A glutamate sits on an exposed helix, surrounded by a leucine, a phenylalanine, an alanine and several serines. That mix of charge and nonpolar surface is the site we are looking at, on a DUF2188 domain-containing protein from Luteibacter.

Here is the target: MNDAGRPFRIFIFYPGMNERVWRVLLPGGAKHLFPTEGRAVEFALASASSATAGRMRRVEVLKETLSGGWMVLARPAAQ

And here is our starting binder, a nanobody: QVQLVETGGGLVQAGGSLRLSCVASGGTSSIVSMGWFRQAPGKERDFVAGILRSNGYTYYQDSVKGRFTISRDNAKNTVYLQMNSLKPEDTAVYYCKALRRVSGRIGSFSEVWGRGTLVTVSS

Predicted starting complex, target first:
Amino acid sequence: MNDAGRPFRIFIFYPGMNERVWRVLLPGGAKHLFPTEGRAVEFALASASSATAGRMRRVEVLKETLSGGWMVLARPAAQ
Amino acid sequence: QVQLVETGGGLVQAGGSLRLSCVASGGTSSIVSMGWFRQAPGKERDFVAGILRSNGYTYYQDSVKGRFTISRDNAKNTVYLQMNSLKPEDTAVYYCKALRRVSGRIGSFSEVWGRGTLVTVSS
């Protein structure tokens, strides 16, 4: 019944060695491709914002670093 | 339908500042994010800065971090781009863009673009 504790996650993947393409993976497995980091970040953050409109789950956006780790993108609260 | 109008472009010396404004009108409740793109001659239109409507989170292209600031006034449906320490390479037509939610499905947006405003930075 209470499945509300886990956040949905959106992933932004750093381009692979032979690629110049940023990839965004949405919940449910949908994948979107972008030519630049900025466009990928825009899409991922807009998607996270749209997904939390119902307020049923927290949505996190994770961006892969050059070193292969992950960072949670900052979300400033309303002042 | 949503319409976007940019103002504030012009000619400025290197090291100077400009403030761009973008006013959204129409069915603005569907807007999820607004932002700025720019297109220099011979180049593709590229991302500059964006801001989420819901919580005001801002994100920037690396080349403008620390020099440009995006902000919003939700009551006026307006976003601003404060551009400081301008360089000749910032010369471009600057476009306001809005992402509109088109359904309840995650990742489903339409784009709305303004007409653009020219910024020229001379040395």

Numbering runs sequentially along each chain, with no antibody scheme. Every structure, and every gain, loss or tie, is a computational estimate rather than a measurement.

Our glutamate is target E42, and it forms a salt bridge with binder K97, which also lies near the like-charged target R39. The binder's CDR2 covers target V41 and L45, while its CDR3 reaches F43 and P27. Each design mutates the best binder so far, which we call the working design.

## Design 1

If S33D and F109I are made, binding is likely to be far poorer. No reliable pose emerges. In the working design, S33 in CDR1 grazes target E42 and A46, and F109 in CDR3 covers target F43, A46, S47 and S50. Aspartate may repel the glutamate, and isoleucine may cover less; this pair cannot separate the two.

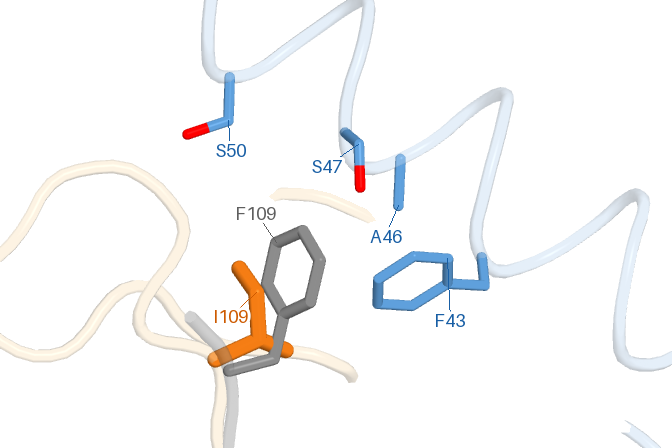
F109I overlaid on the earlier pose beside target F43, A46, S47 and S50, with the old side chain gray, the new one orange and the target blue. Here and below, any dashes link polar atoms that lie close in one sampled model; only those that persist from model to model count as bonds in the text.

## Design 2

We flag S33E with L99E as probably far looser than the working design, again without a dependable pose. L99 in CDR3 normally rests against target E42, so both new carboxylates would sit near an acid. Repulsion is a reasonable inference.

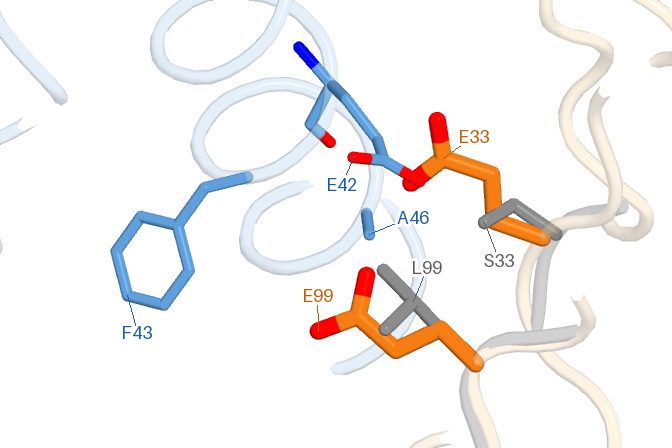
L99E and S33E overlaid on the earlier pose near target E42, F43 and A46.

## Design 3

Introduced into CDR2, L52M and G56M leave predicted affinity about unchanged. Methionine keeps leucine's contact with target L45 and adds A46, while position 56 has no lasting contact either way. One nonpolar chain seems to stand in for another.

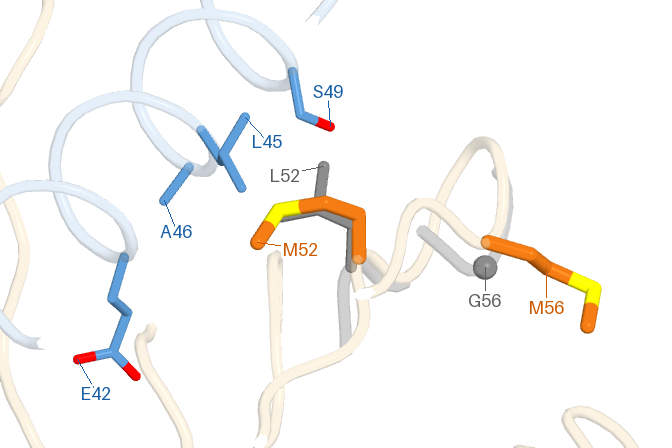
L52M and G56M with target E42, L45, A46 and S49.

## Design 4

In the presence of L52K and K97R, modelled binding appears greatly diminished, and the pose is uncertain. Lysine would put a charge against the greasy target L45. Arginine stays positive but might fit less well between target E42 and R39. Either could be responsible.

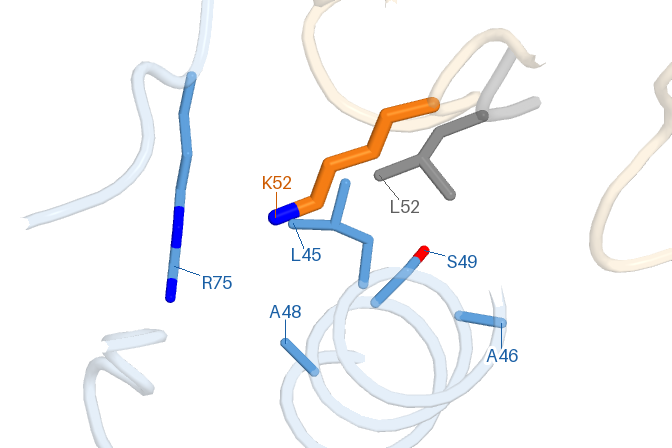
L52K overlaid on the earlier pose near target L45, A46 and S49.

## Design 5

For Y57F with F109I, the prediction is a binder on par with the working design. F57 in CDR2 holds target L45 but loses A74. I109 keeps only target F43, while binder V32 and L99 pick up S50 and A46, perhaps compensating. Since F109I is tolerated here, suspicion in design 1 shifts toward S33D.

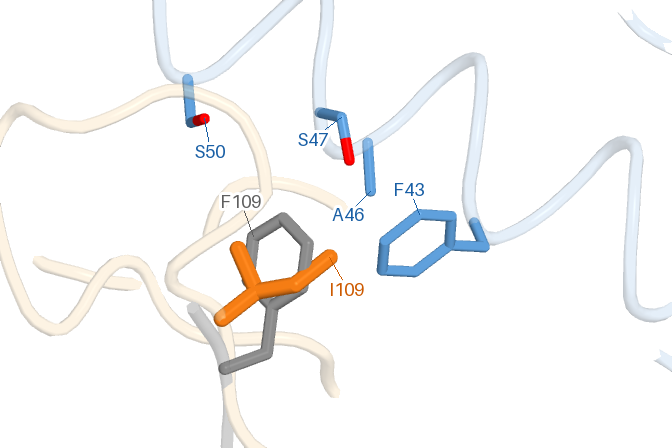
F109I with target F43, A46, S47 and S50.

## Design 6

The binder bearing G56F and Y57E is expected to stick about as well as the working design. F56 finds no stable partner, and E57 only brushes target L45, L73 and A74. The tyrosine's packing is apparently dispensable.

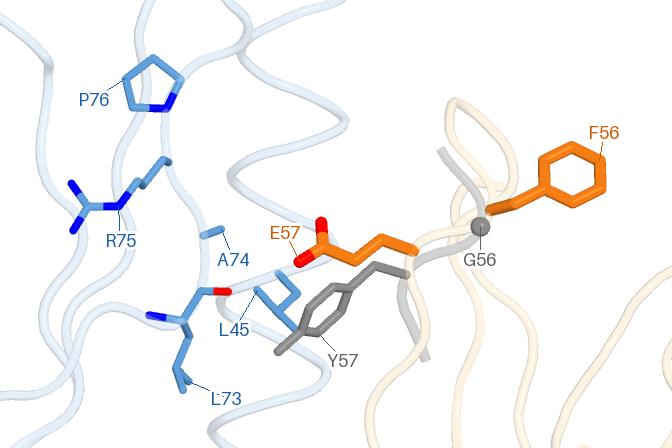
Y57E and G56F with target L45, L73 and A74.

## Design 7

If we make S33R and Y59N, binding is likely to be much weaker, with no trustworthy pose. Arginine might seem a natural partner for target E42, but it may be too bulky here. Asparagine also removes the CDR2 ring that lies on target V41, so the cause is ambiguous.

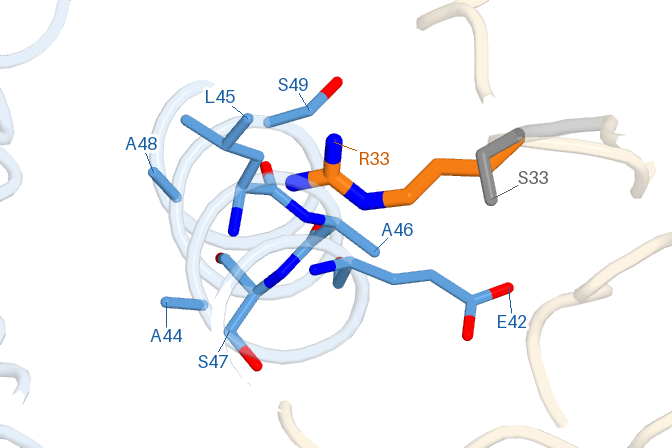
S33R overlaid on the earlier pose near target E42, L45 and A46.

## Design 8

We flag S33T with G107A as probably indistinguishable from the working design. Threonine keeps a hydroxyl and settles against target A46. In CDR3, A107 packs on target F43, which glycine only skims, but binder I106 loses target S47. These small shifts may cancel.

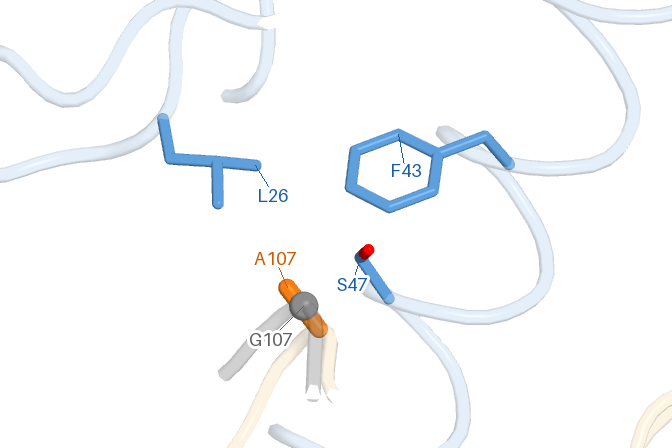
G107A with target L26, F43 and S47.

## Design 9

Introduced together, Y57L and Y59R conserve the computed affinity. L57 still meets target L45, though not A74, and R59 spans target V41 and L45. Arginine's long hydrocarbon stem can plausibly do a ring's job.

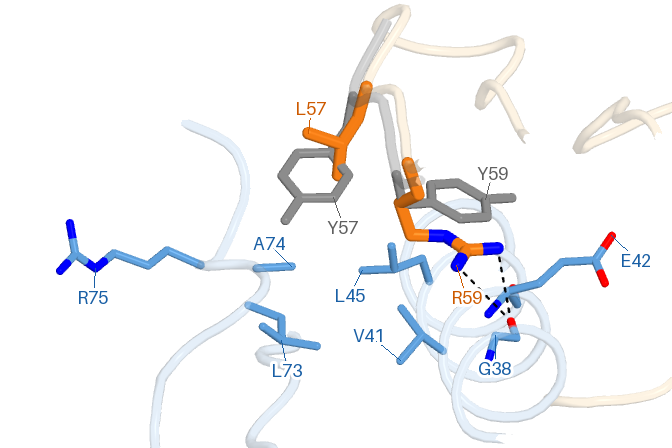
Y59R and Y57L with target V41, E42, L45 and A74.

## Design 10

With R100V and S110E present, predicted binding appears unaffected. Neither CDR3 position makes sustained contact with the target before or after, which probably explains why the charge changes matter so little.

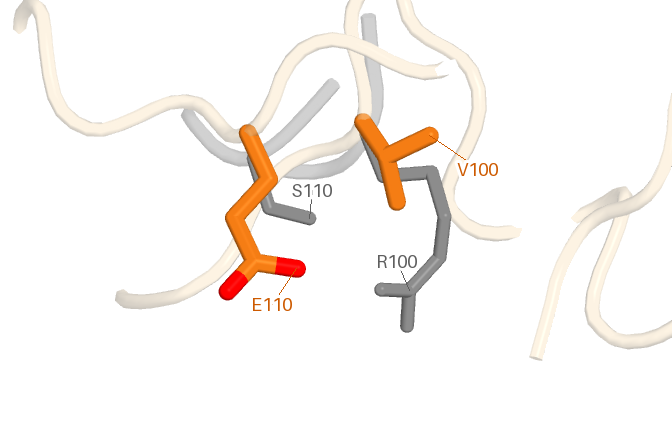
R100V and S110E, with no target residue near enough to draw.

## Design 11

L52I with G56S comes out likely on par with the working design. Isoleucine retains target L45, and position 56 still has no regular partner. Binder S33 gains a hydrogen bond to target E42, without a net predicted benefit.

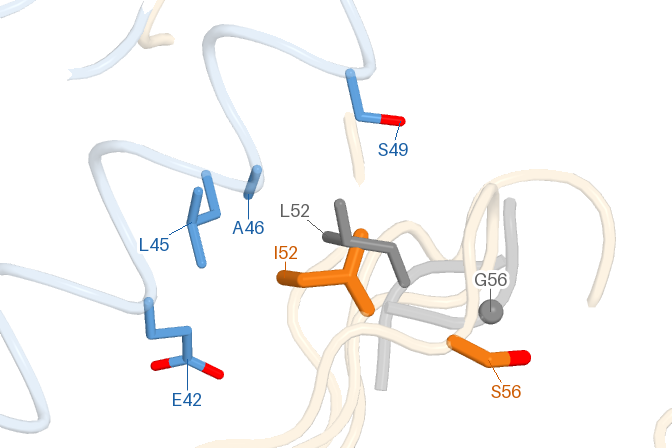
L52I and G56S with target E42, L45, A46 and S49.

## Design 12

The binder bearing S54A and F109W is predicted to stick far worse than the working design, and it has no convincing pose. Alanine cannot make the side-chain hydrogen bond that S54 in CDR2 offers target S49, and tryptophan may crowd the helix around target F43 and A46. We cannot tell which matters more.

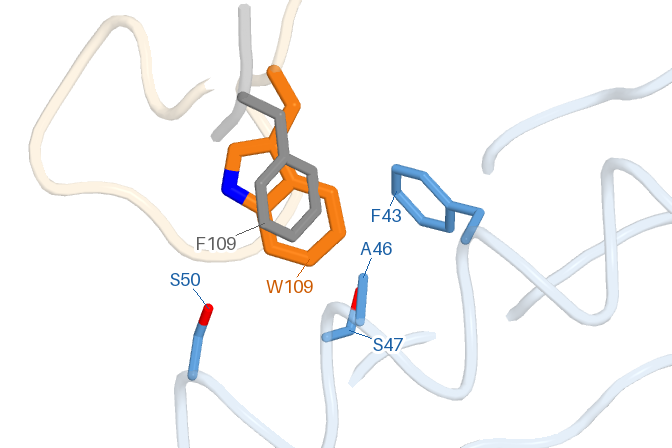
F109W overlaid on the earlier pose near target F43, A46, S47 and S50.

## Design 13

If V32I and L99F are made, binding is likely to be comparable. I32 in CDR1 extends from target A46 to S50, and F99 extends from target E42 to F43 and A46. More contact does not automatically mean tighter predicted binding.

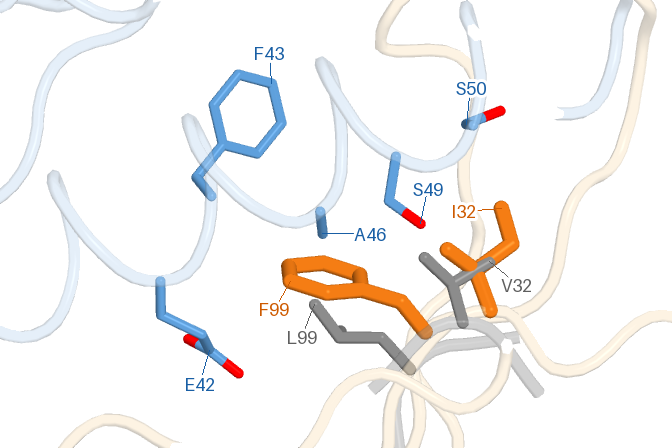
L99F and V32I with target E42, F43, A46 and S50.

## Design 14

We flag S33A with L99F as probably much looser, with no reliable pose. We have just seen L99F tolerated beside V32I, which points toward S33A or this particular pairing. Alanine adds neither bulk nor charge, so the missing hydroxyl near target E42 may be the problem.

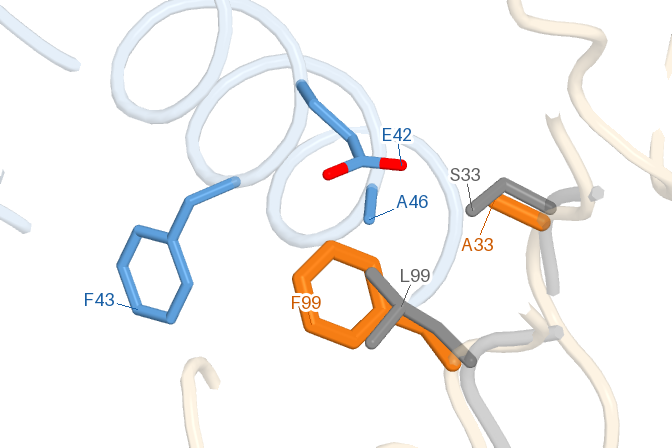
L99F and S33A overlaid on the earlier pose near target E42, F43 and A46.

## Design 15

Introduced into the binder, S54N and Y59F improve predicted affinity. N54 preserves the hydrogen bond to target S49. F59, lacking tyrosine's hydroxyl, spreads from target V41 onto E42 and L45, although binder V32 loses target A46. The broader packing may help, but neither mutation is tested alone. Both carry forward into a new working design.

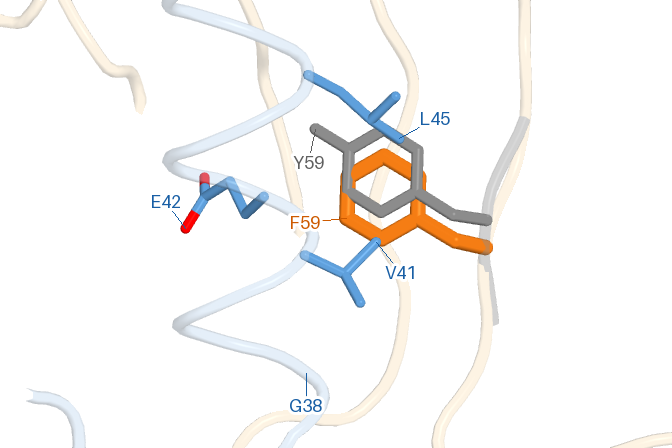
Y59F with target G38, V41, E42 and L45.

## Design 16

In the presence of S33H and F59T, computed binding appears diminished. S33 in the working design hydrogen-bonds to target E42, whereas histidine merely leans on it. T59 keeps target V41 but lets go of E42 and L45. Both losses plausibly count, and we keep the working design.

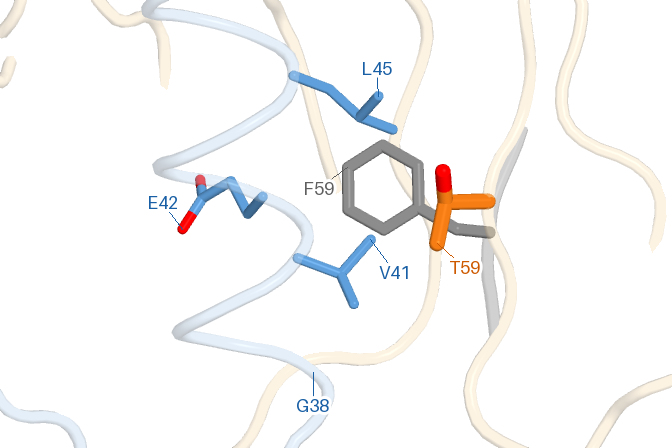
F59T with target G38, V41, E42 and L45.

## Design 17

For R53I with Y57H, the prediction is a binder tighter than the working design. Position 53 in CDR2 has no steady contact before or after, and H57 touches target L45 as tyrosine does, so the mutated residues' contacts don't explain the gain. Elsewhere, binder V32 regains target A46, and binder F37 and K97 pack against target E42. Both mutations join the working design.

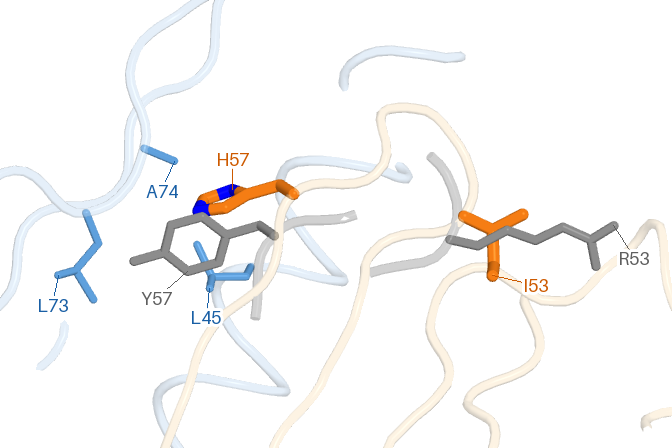
Y57H and R53I with target L45, L73 and A74.

## Design 18

The binder bearing R100P and I106W is expected to stick better than the working design. P100, like the arginine, has no lasting target contact. W106 keeps isoleucine's contacts with target L26, P27 and S47, gives up A51, and adds F8, R57 and V59. The large ring seems suited to this mostly nonpolar patch, though proline may contribute by shaping the loop. Binder W113 also meets target R39, while N54 loses its hydrogen bond to target S49. We keep both mutations.

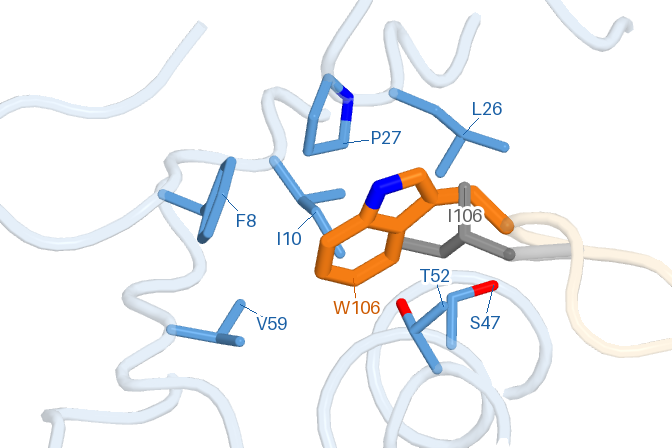
I106W with target F8, L26, P27, S47 and V59.

## What this target wants

Design 18 is the best overall, carrying R53I, S54N, Y57H, Y59F, R100P and I106W. It is predicted to bind far better than the start, with a confidently modelled interface.

Here is its sequence: QVQLVETGGGLVQAGGSLRLSCVASGGTSSIVSMGWFRQAPGKERDFVAGILINNGHTFYQDSVKGRFTISRDNAKNTVYLQMNSLKPEDTAVYYCKALPRVSGRWGSFSEVWGRGTLVTVSS

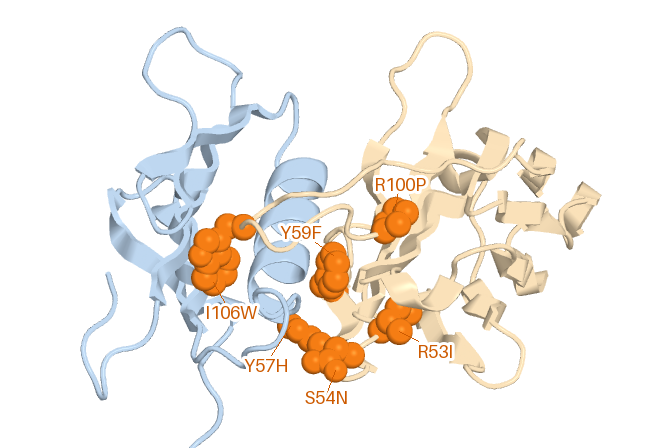
The whole final complex, with the target pale blue, the binder pale orange and side chains that differ from the start as orange spheres.

The predictions favor nonpolar cover along the target helix. That means leucine or a similar chain at binder position 52 against target L45, and a side chain at 59 large enough to reach that same leucine, with phenylalanine the favored choice. In CDR3, they favor tryptophan at 106 for the patch around target F8, L26 and V59, and phenylalanine, or possibly isoleucine, at 109 against target F43. Framework F37, F47 and W113 cover the helix's start, around target G38 and R39.

Around target E42, the favored arrangement keeps the binder's K97 salt bridge, a nonpolar residue at 99, and serine or threonine at 33. Binder positions 56, 57, 100 and 110 look more permissive.

Every other replacement tried at 33 belongs to a design with weaker predicted binding. So do acids near target E42, short polar residues at 59, L52K with K97R, and S54A with F109W. Because these all come in pairs, treat them as changes to avoid provisionally, with the individual blame still uncertain.